Our target is a type II toxin-antitoxin system RelE/ParE family toxin from Parabacteroides johnsonii.

Target sequence: MVEVNSIRWKDGALDDLTTIAQWYSNDDRPQVAEKIVAEILHSIDLLMTNPCMGRVDILLSDDTMRYRSFVAHPYYKIIYYTDDTNHVVHIMAIWDCRRDIASMKDLLSR

Starting minibinder sequence: MEELEELKKILEELKEEQEKLMKEYKKTRKKPFDKDTDEKLEKLDKSIQRVWKLIFATEREIKELKEELEKQ

Here is the predicted structure of the unmutated complex.
Amino acid sequence: MVEVNSIRWKDGALDDLTTIAQWYSNDDRPQVAEKIVAEILHSIDLLMTNPCMGRVDILLSDDTMRYRSFVAHPYYKIIYYTDDTNHVVHIMAIWDCRRDIASMKDLLSR
Amino acid sequence: MEELEELKKILEELKEEQEKLMKEYKKTRKKPFDKDTDEKLEKLDKSIQRVWKLIFATEREIKELKEELEKQ
Repeated sequence: MVEVNSIRWKDGALDDLTTIAQWYSNDDRPQVAEKIVAEILHSIDLLMTNPCMGRVDILLSDDTMRYRSFVAHPYYKIIYYTDDTNHVVHIMAIWDCRRDIASMKDLLSR
Repeated sequence: MEELEELKKILEELKEEQEKLMKEYKKTRKKPFDKDTDEKLEKLDKSIQRVWKLIFATEREIKELKEELEKQ
């Protein structure tokens, strides 16, 4: 069992969350933004105690990085990896599941 | 009218605070792993979450007030 002491957000992942919140607020649906942000944050809290609950994302992973994903909402998944050396879950991206895989690889290369 | 403008001002101030918190988070995250840094990041994360809640509440108030004024 991997023990996790903390969560660290990569710069891009914080930007992803901001972009999602702004999209719904700019569409005059701040209640939707609030619910989605809350669901994403709740899922990240669950990753602290269950860091392997997201499946390994074979399409994103390669020999150098093993990314996991967890569906936090029908439209959004959390892309993350576990750092066993430092006991940290790194939140790499919040991905819109309706976008194609090529766009997701570009997002991770930020 | 003055109430709506006050809410818009509050919203802008909250967004500026959120930007400051996110900049501080991004700066702090780059430091080496240690207990003090982890604690600071945790406090920043909770502050960012708190400011999100205030932003959404303020946006709801603005939306409700605009809808009420349109009914008049």

Every structure here was computed, and every change in binding reflects how a predictive model rated that variant's interface, with nothing measured.

The first mutant, D38L/D45Q, scored far below the starting design, our initial reference. Both swaps were in the binder's second helix, where Asp38 had formed a salt bridge with the target's Arg8 and Asp45 had only grazed the target's Trp9. The mutant could not be placed reliably on the target. Losing the salt bridge was a plausible cause, though neither swap was tested alone.

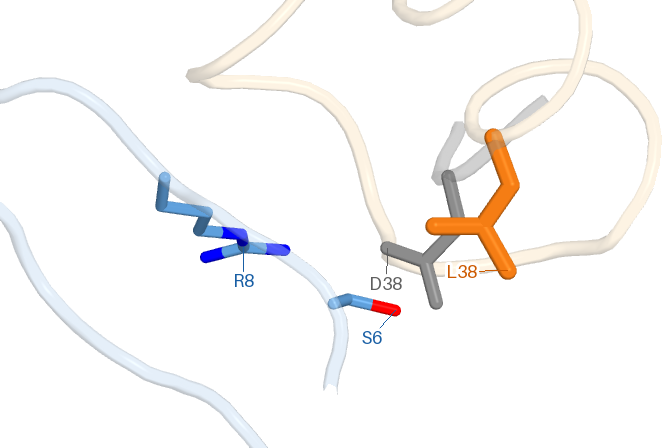
D38L beside the target's Ser6 and Arg8, with the old side chain in gray, the new one in orange and target residues in blue. Here and below, any dashes link polar atoms that lie close in one sampled model; the description keeps to bonds found in a majority of the models.

L41N/K63N was expected to be a much weaker binder. On the second helix, Leu41 had rested against the target's Arg8, while Lys63 had lain along the target's Asp28 and Pro30 and hydrogen-bonded to the Asp28 backbone. Asparagine offers neither leucine's greasy surface nor lysine's reach, so either swap could explain why no dependable pose emerged.

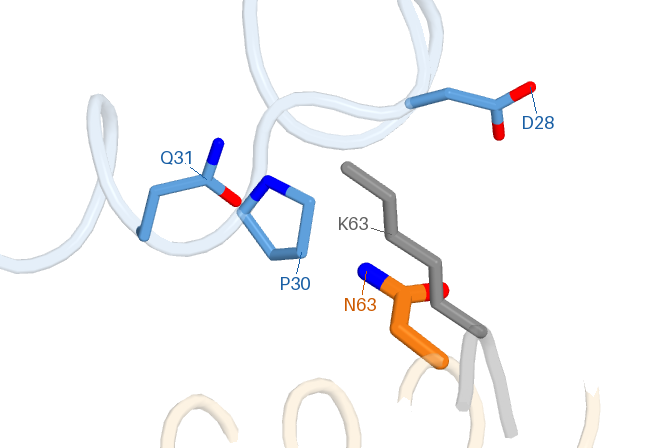
K63N with the target's Asp28, Pro30 and Gln31.

D38E/F56I also fell far below the reference. The binder's Glu38 preserved the salt bridge to the target's Arg8. Further along the second helix, Phe56 had covered the target's Ala21, Ala33, Glu34 and Val37, and the smaller isoleucine no longer reached Ala21. Contacts elsewhere came and went. A less well filled hydrophobic patch may have been the cost, but the longer acid could also have contributed.

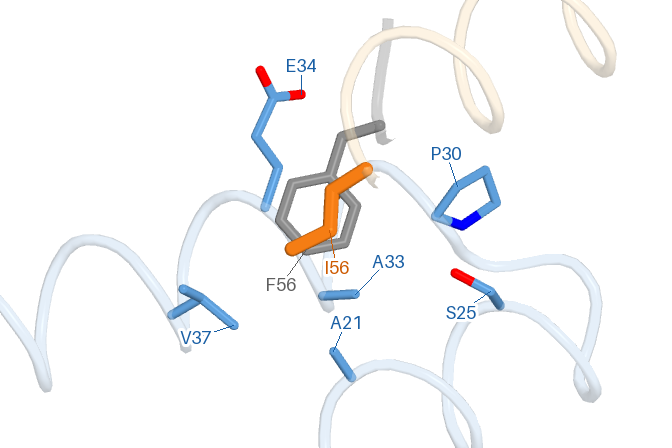
F56I among target residues including Ala21, Ala33, Glu34 and Val37.

The single swap K63R was expected to hurt. Arginine kept the positive charge, yet it lost lysine's hydrogen bond to the target's Asp28 backbone and only brushed Pro30 and Gln31. The binder's Arg29 and Lys31 also lost their backbone hydrogen bonds to the target's Arg8. Charge alone, it seemed, was not enough at position 63.

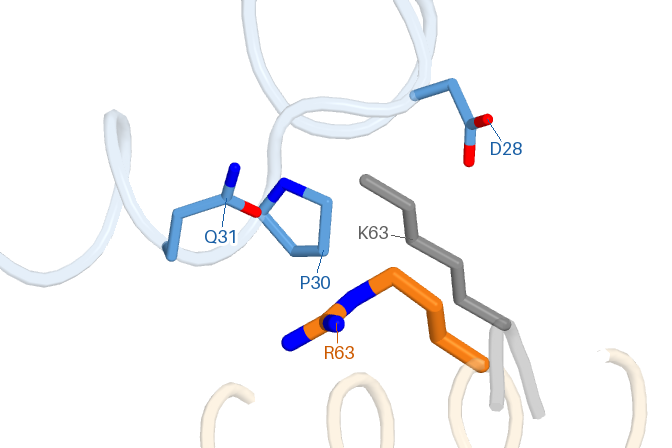
K63R near the target's Asp28, Pro30 and Gln31.

With E59Q, the score stayed about level, and the swap was not kept. Like the glutamate before it, this second-helix glutamine hydrogen-bonded to the target's Ser25 and leaned on Pro30, suggesting that the negative charge was dispensable. The backbone bond from the binder's Lys31 to the target's Arg8 vanished here too, at no evident cost.

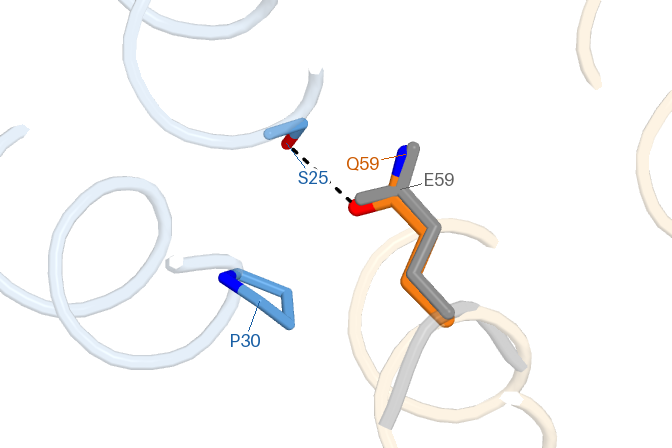
E59Q alongside the target's Ser25 and Pro30.

Over on the first helix, M22I/Y25F scored far below the reference. Met22 had made only glancing contact with the target's Leu14 and Thr18. Tyr25 had done more, nestling against the target's Trp9 and Leu14 and hydrogen-bonding to the Trp9 backbone. Phenylalanine lacks the hydroxyl for that bond, and isoleucine is less suited to a helix than methionine. The binding mode became uncertain, and the two effects could not be separated.

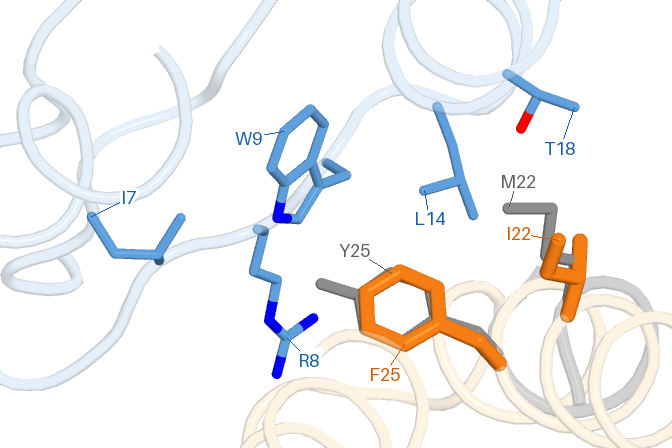
Y25F and M22I with target residues including Trp9, Leu14 and Thr18.

K26F was expected to hurt badly, and it gave no trustworthy complex. Lys26, also on the first helix, had laid its chain against the target's Asp11 and Leu14 and formed a salt bridge with Asp15. A ring might suit the leucine, but it would leave two acids without this positive partner, which probably explained the drop.

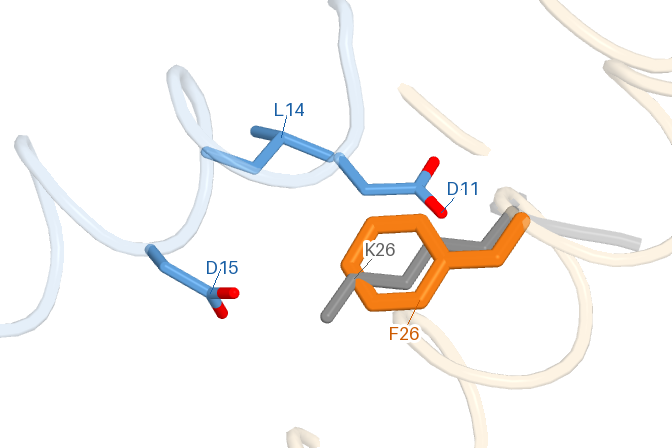
K26F facing the target's Asp11, Leu14 and Asp15.

For Y25L, the prediction was a weaker binder. Leucine still touched the target's Trp9 and Leu14, but the hydrogen bond to the Trp9 backbone was gone. Nearby contacts rearranged as well: the binder's Asp38 traded its salt bridge with the target's Arg8 for a hydrogen bond to Ser6. Hydrophobic contact alone apparently did not replace tyrosine in this setting.

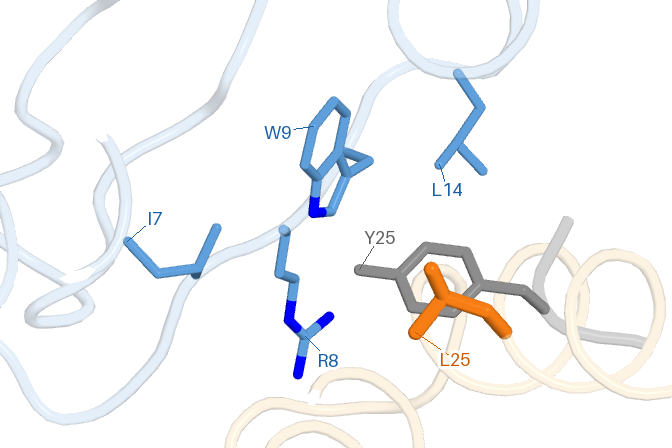
Y25L next to the target's Ile7, Arg8, Trp9 and Leu14.

D45S/Q49L scored below the reference too. On the second helix, Ser45 gave up aspartate's faint touch on the target's Trp9, while Leu49 sat against the target's Leu41 just as glutamine had. A greasier residue thus found no new partner, but the contacts did not clearly explain the decline.

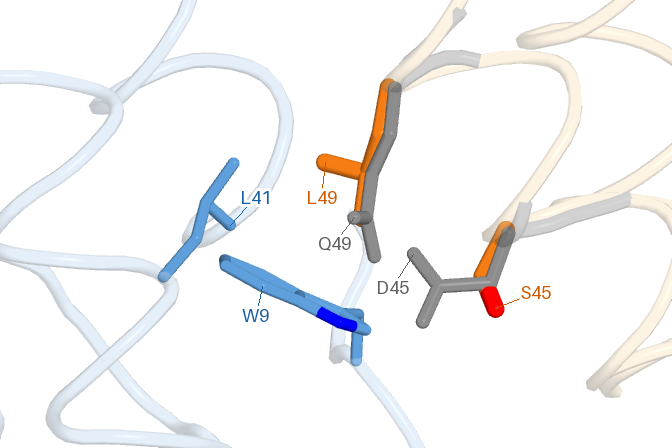
Q49L and D45S with the target's Trp9 and Leu41.

R60V was expected to be a stronger binder and became the new reference. Arg60, late in the second helix, had touched the target's Gln31 and formed a salt bridge with Glu34. Valine surrendered that bridge, kept Gln31 and added contact with Pro30. An exposed salt bridge often earns little in water, and a compact nonpolar group against the proline may have been worth more.

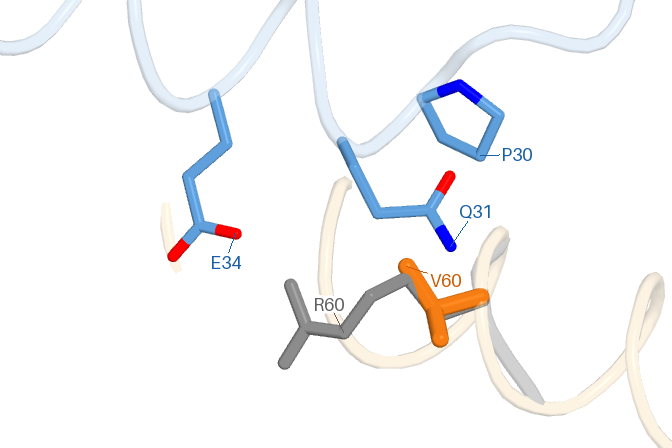
R60V by the target's Pro30, Gln31 and Glu34.

Added alone to this reference, Y25F scored far lower and left the pose in doubt. The only chemical change was removal of the hydroxyl that had bonded to the target's Trp9 backbone. We can infer that this version of the binder depended on it.

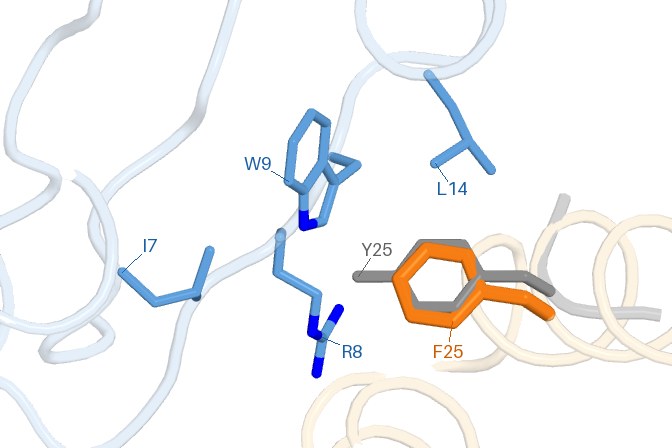
Y25F with the target's Ile7, Arg8, Trp9 and Leu14.

R29Q/K30R, at the end of the first helix, was expected to help, and both swaps were carried forward. Arg29 had bonded to the target's Trp9 backbone and formed a salt bridge with Asp11, but it had also pressed against the target's positively charged Lys10. Gln29 lost the Trp9 bond, kept a backbone hydrogen bond to Arg8 and hydrogen-bonded to Asp11. Arg30 maintained the salt bridge that Lys30 had made with that same aspartate. Relief of charge repulsion was a reasonable explanation, though the gain belonged to the pair.

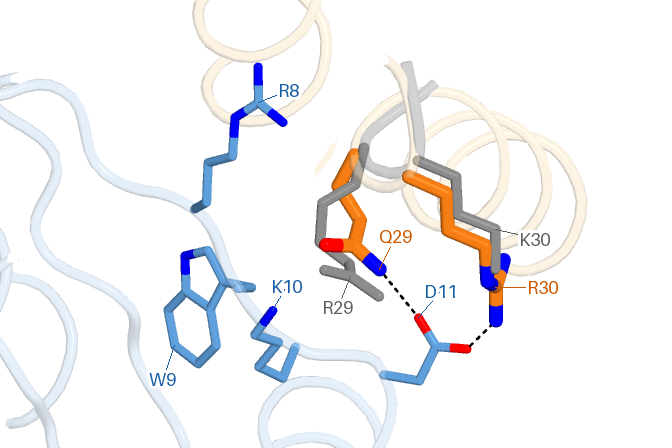
R29Q and K30R near the target's Arg8, Trp9, Lys10 and Asp11.

Q29K/L41K scored far below the updated reference. The binder's Lys29 held no lasting contact, losing glutamine's bonds to the target's Arg8 and Asp11. The binder's Lys41 still lay against Arg8, but now brought a like charge to it. Both swaps added positive charge near a basic stretch of the target, and either could have been responsible.

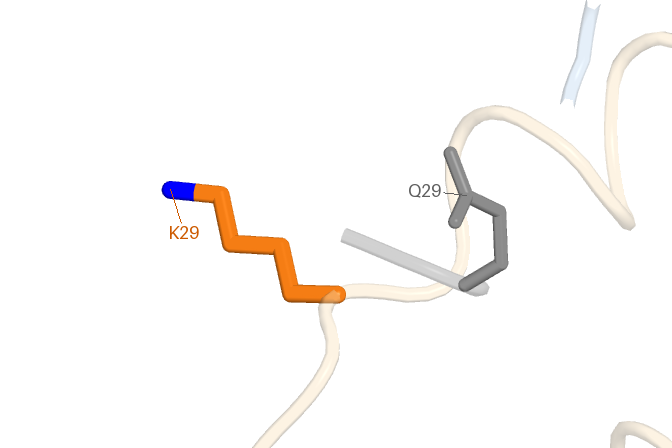
Q29K, shown with the old binder laid onto the new pose and no target residue close enough to be drawn.

W52F made little difference to the score, so tryptophan stayed. In the middle of the second helix, Trp52 had lain against the target's Thr18 and Ala21, and phenylalanine shifted to Leu17 and Thr18. A smaller hydrophobic ring evidently served about as well.

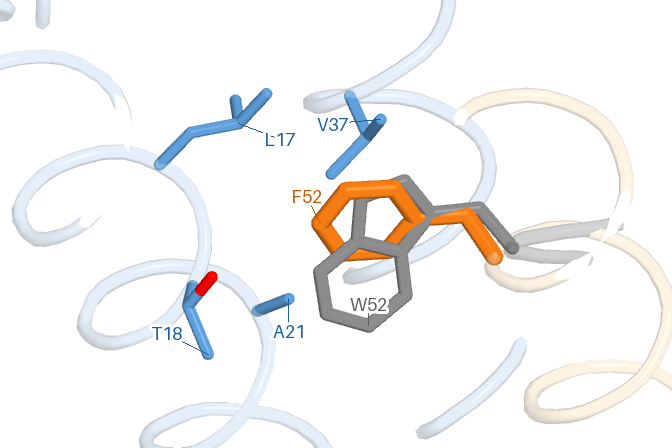
W52F against the target's Leu17, Thr18, Ala21 and Val37.

At the same position, W52H was expected to give a far weaker binder. No convincing pose remained to show whether the contacts with the target's Thr18 and Ala21 could survive. Histidine is smaller and more polar than either tryptophan or phenylalanine, so this patch probably needed a substantial nonpolar surface.

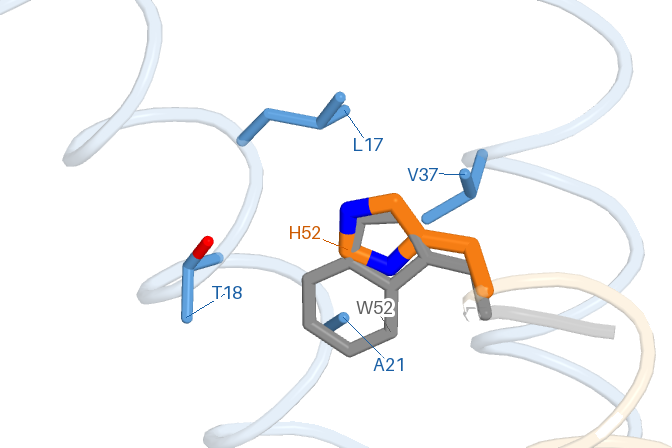
W52H with the target's Leu17, Thr18, Ala21 and Val37.

Y25W/V60F scored roughly even with the reference and was not adopted. The binder's Trp25 stayed against the target's Trp9 and Leu14 without tyrosine's hydrogen bond, while the binder's Gln29 switched from the target's Asp11 to the Trp9 backbone, perhaps compensating. Phe60 kept the target's Gln31 but lost Pro30. The two swaps may each have been neutral, or may have offset one another.

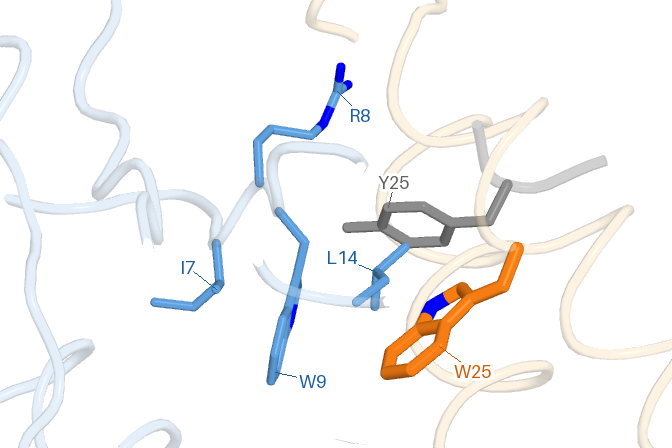
Y25W beside the target's Ile7, Arg8, Trp9 and Leu14.

Y25F/Q49R scored above the reference and replaced it. The binder's Arg49 kept glutamine's contact with the target's Leu41 and added a salt bridge to the target's Asp45. Phe25 retained the contacts with the target's Trp9 and Leu14, and the binder's Gln29 again left Asp11 to bond with the Trp9 backbone, also settling against Arg8 and Trp9. Why was phenylalanine tolerated now? Glutamine, absent from the earlier Y25F mutants, may have covered for the missing hydroxyl, and the new salt bridge may have helped. Neither swap was isolated on this background.

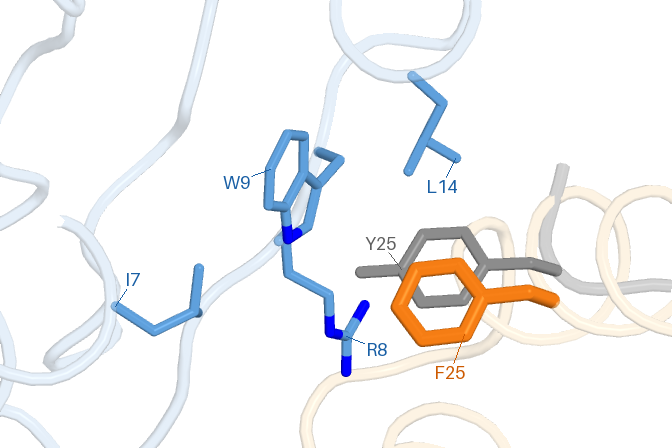
Y25F shown with the target's Ile7, Arg8, Trp9 and Leu14.

That mutant was the best design overall. Carrying Y25F/R29Q/K30R/Q49R/R60V, it scored far above the start and had a confidently predicted interface.

Final sequence: MEELEELKKILEELKEEQEKLMKEFKKTQRKPFDKDTDEKLEKLDKSIRRVWKLIFATEVEIKELKEELEKQ

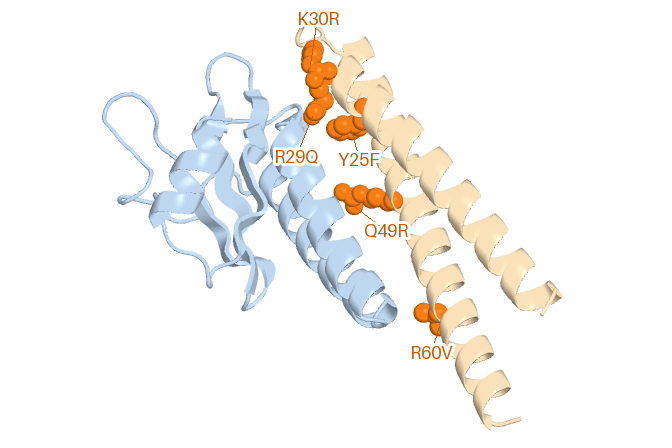
The whole final complex, with the target in pale blue, the binder in pale orange and side chains that differ from the start as orange spheres.

So what did this target want? On the binder's first helix, the predictions favored an aromatic residue at 25 against the target's Trp9 and Leu14, with a hydrogen-bond partner for the Trp9 backbone supplied by Tyr25 or Gln29. They favored lysine at 26 for the target's Asp15, and a neutral, polar 29 paired with a positive 30 for Asp11. Around the target's Arg8, the best design retained the binder's Asp38, Leu41 and loop residue Phe33, although that phenylalanine was never varied.

Along the second helix, the predictions favored tryptophan or phenylalanine at 52, a small hydrophobic residue at 60 against the target's Pro30, glutamate or glutamine at 59 for Ser25, and lysine at 63 for the Asp28 backbone. Arginine at 49, reaching the target's Asp45, and phenylalanine at 56 also looked worth keeping, on the evidence of paired swaps.

The predictions argued against histidine at 52, phenylalanine at 26, arginine at 63 and, less certainly, added positive charge near the target's Arg8 and Lys10. They also argued against removing the Tyr25 hydroxyl without other support, since that same swap appeared in both far lower-scoring mutants and the best design.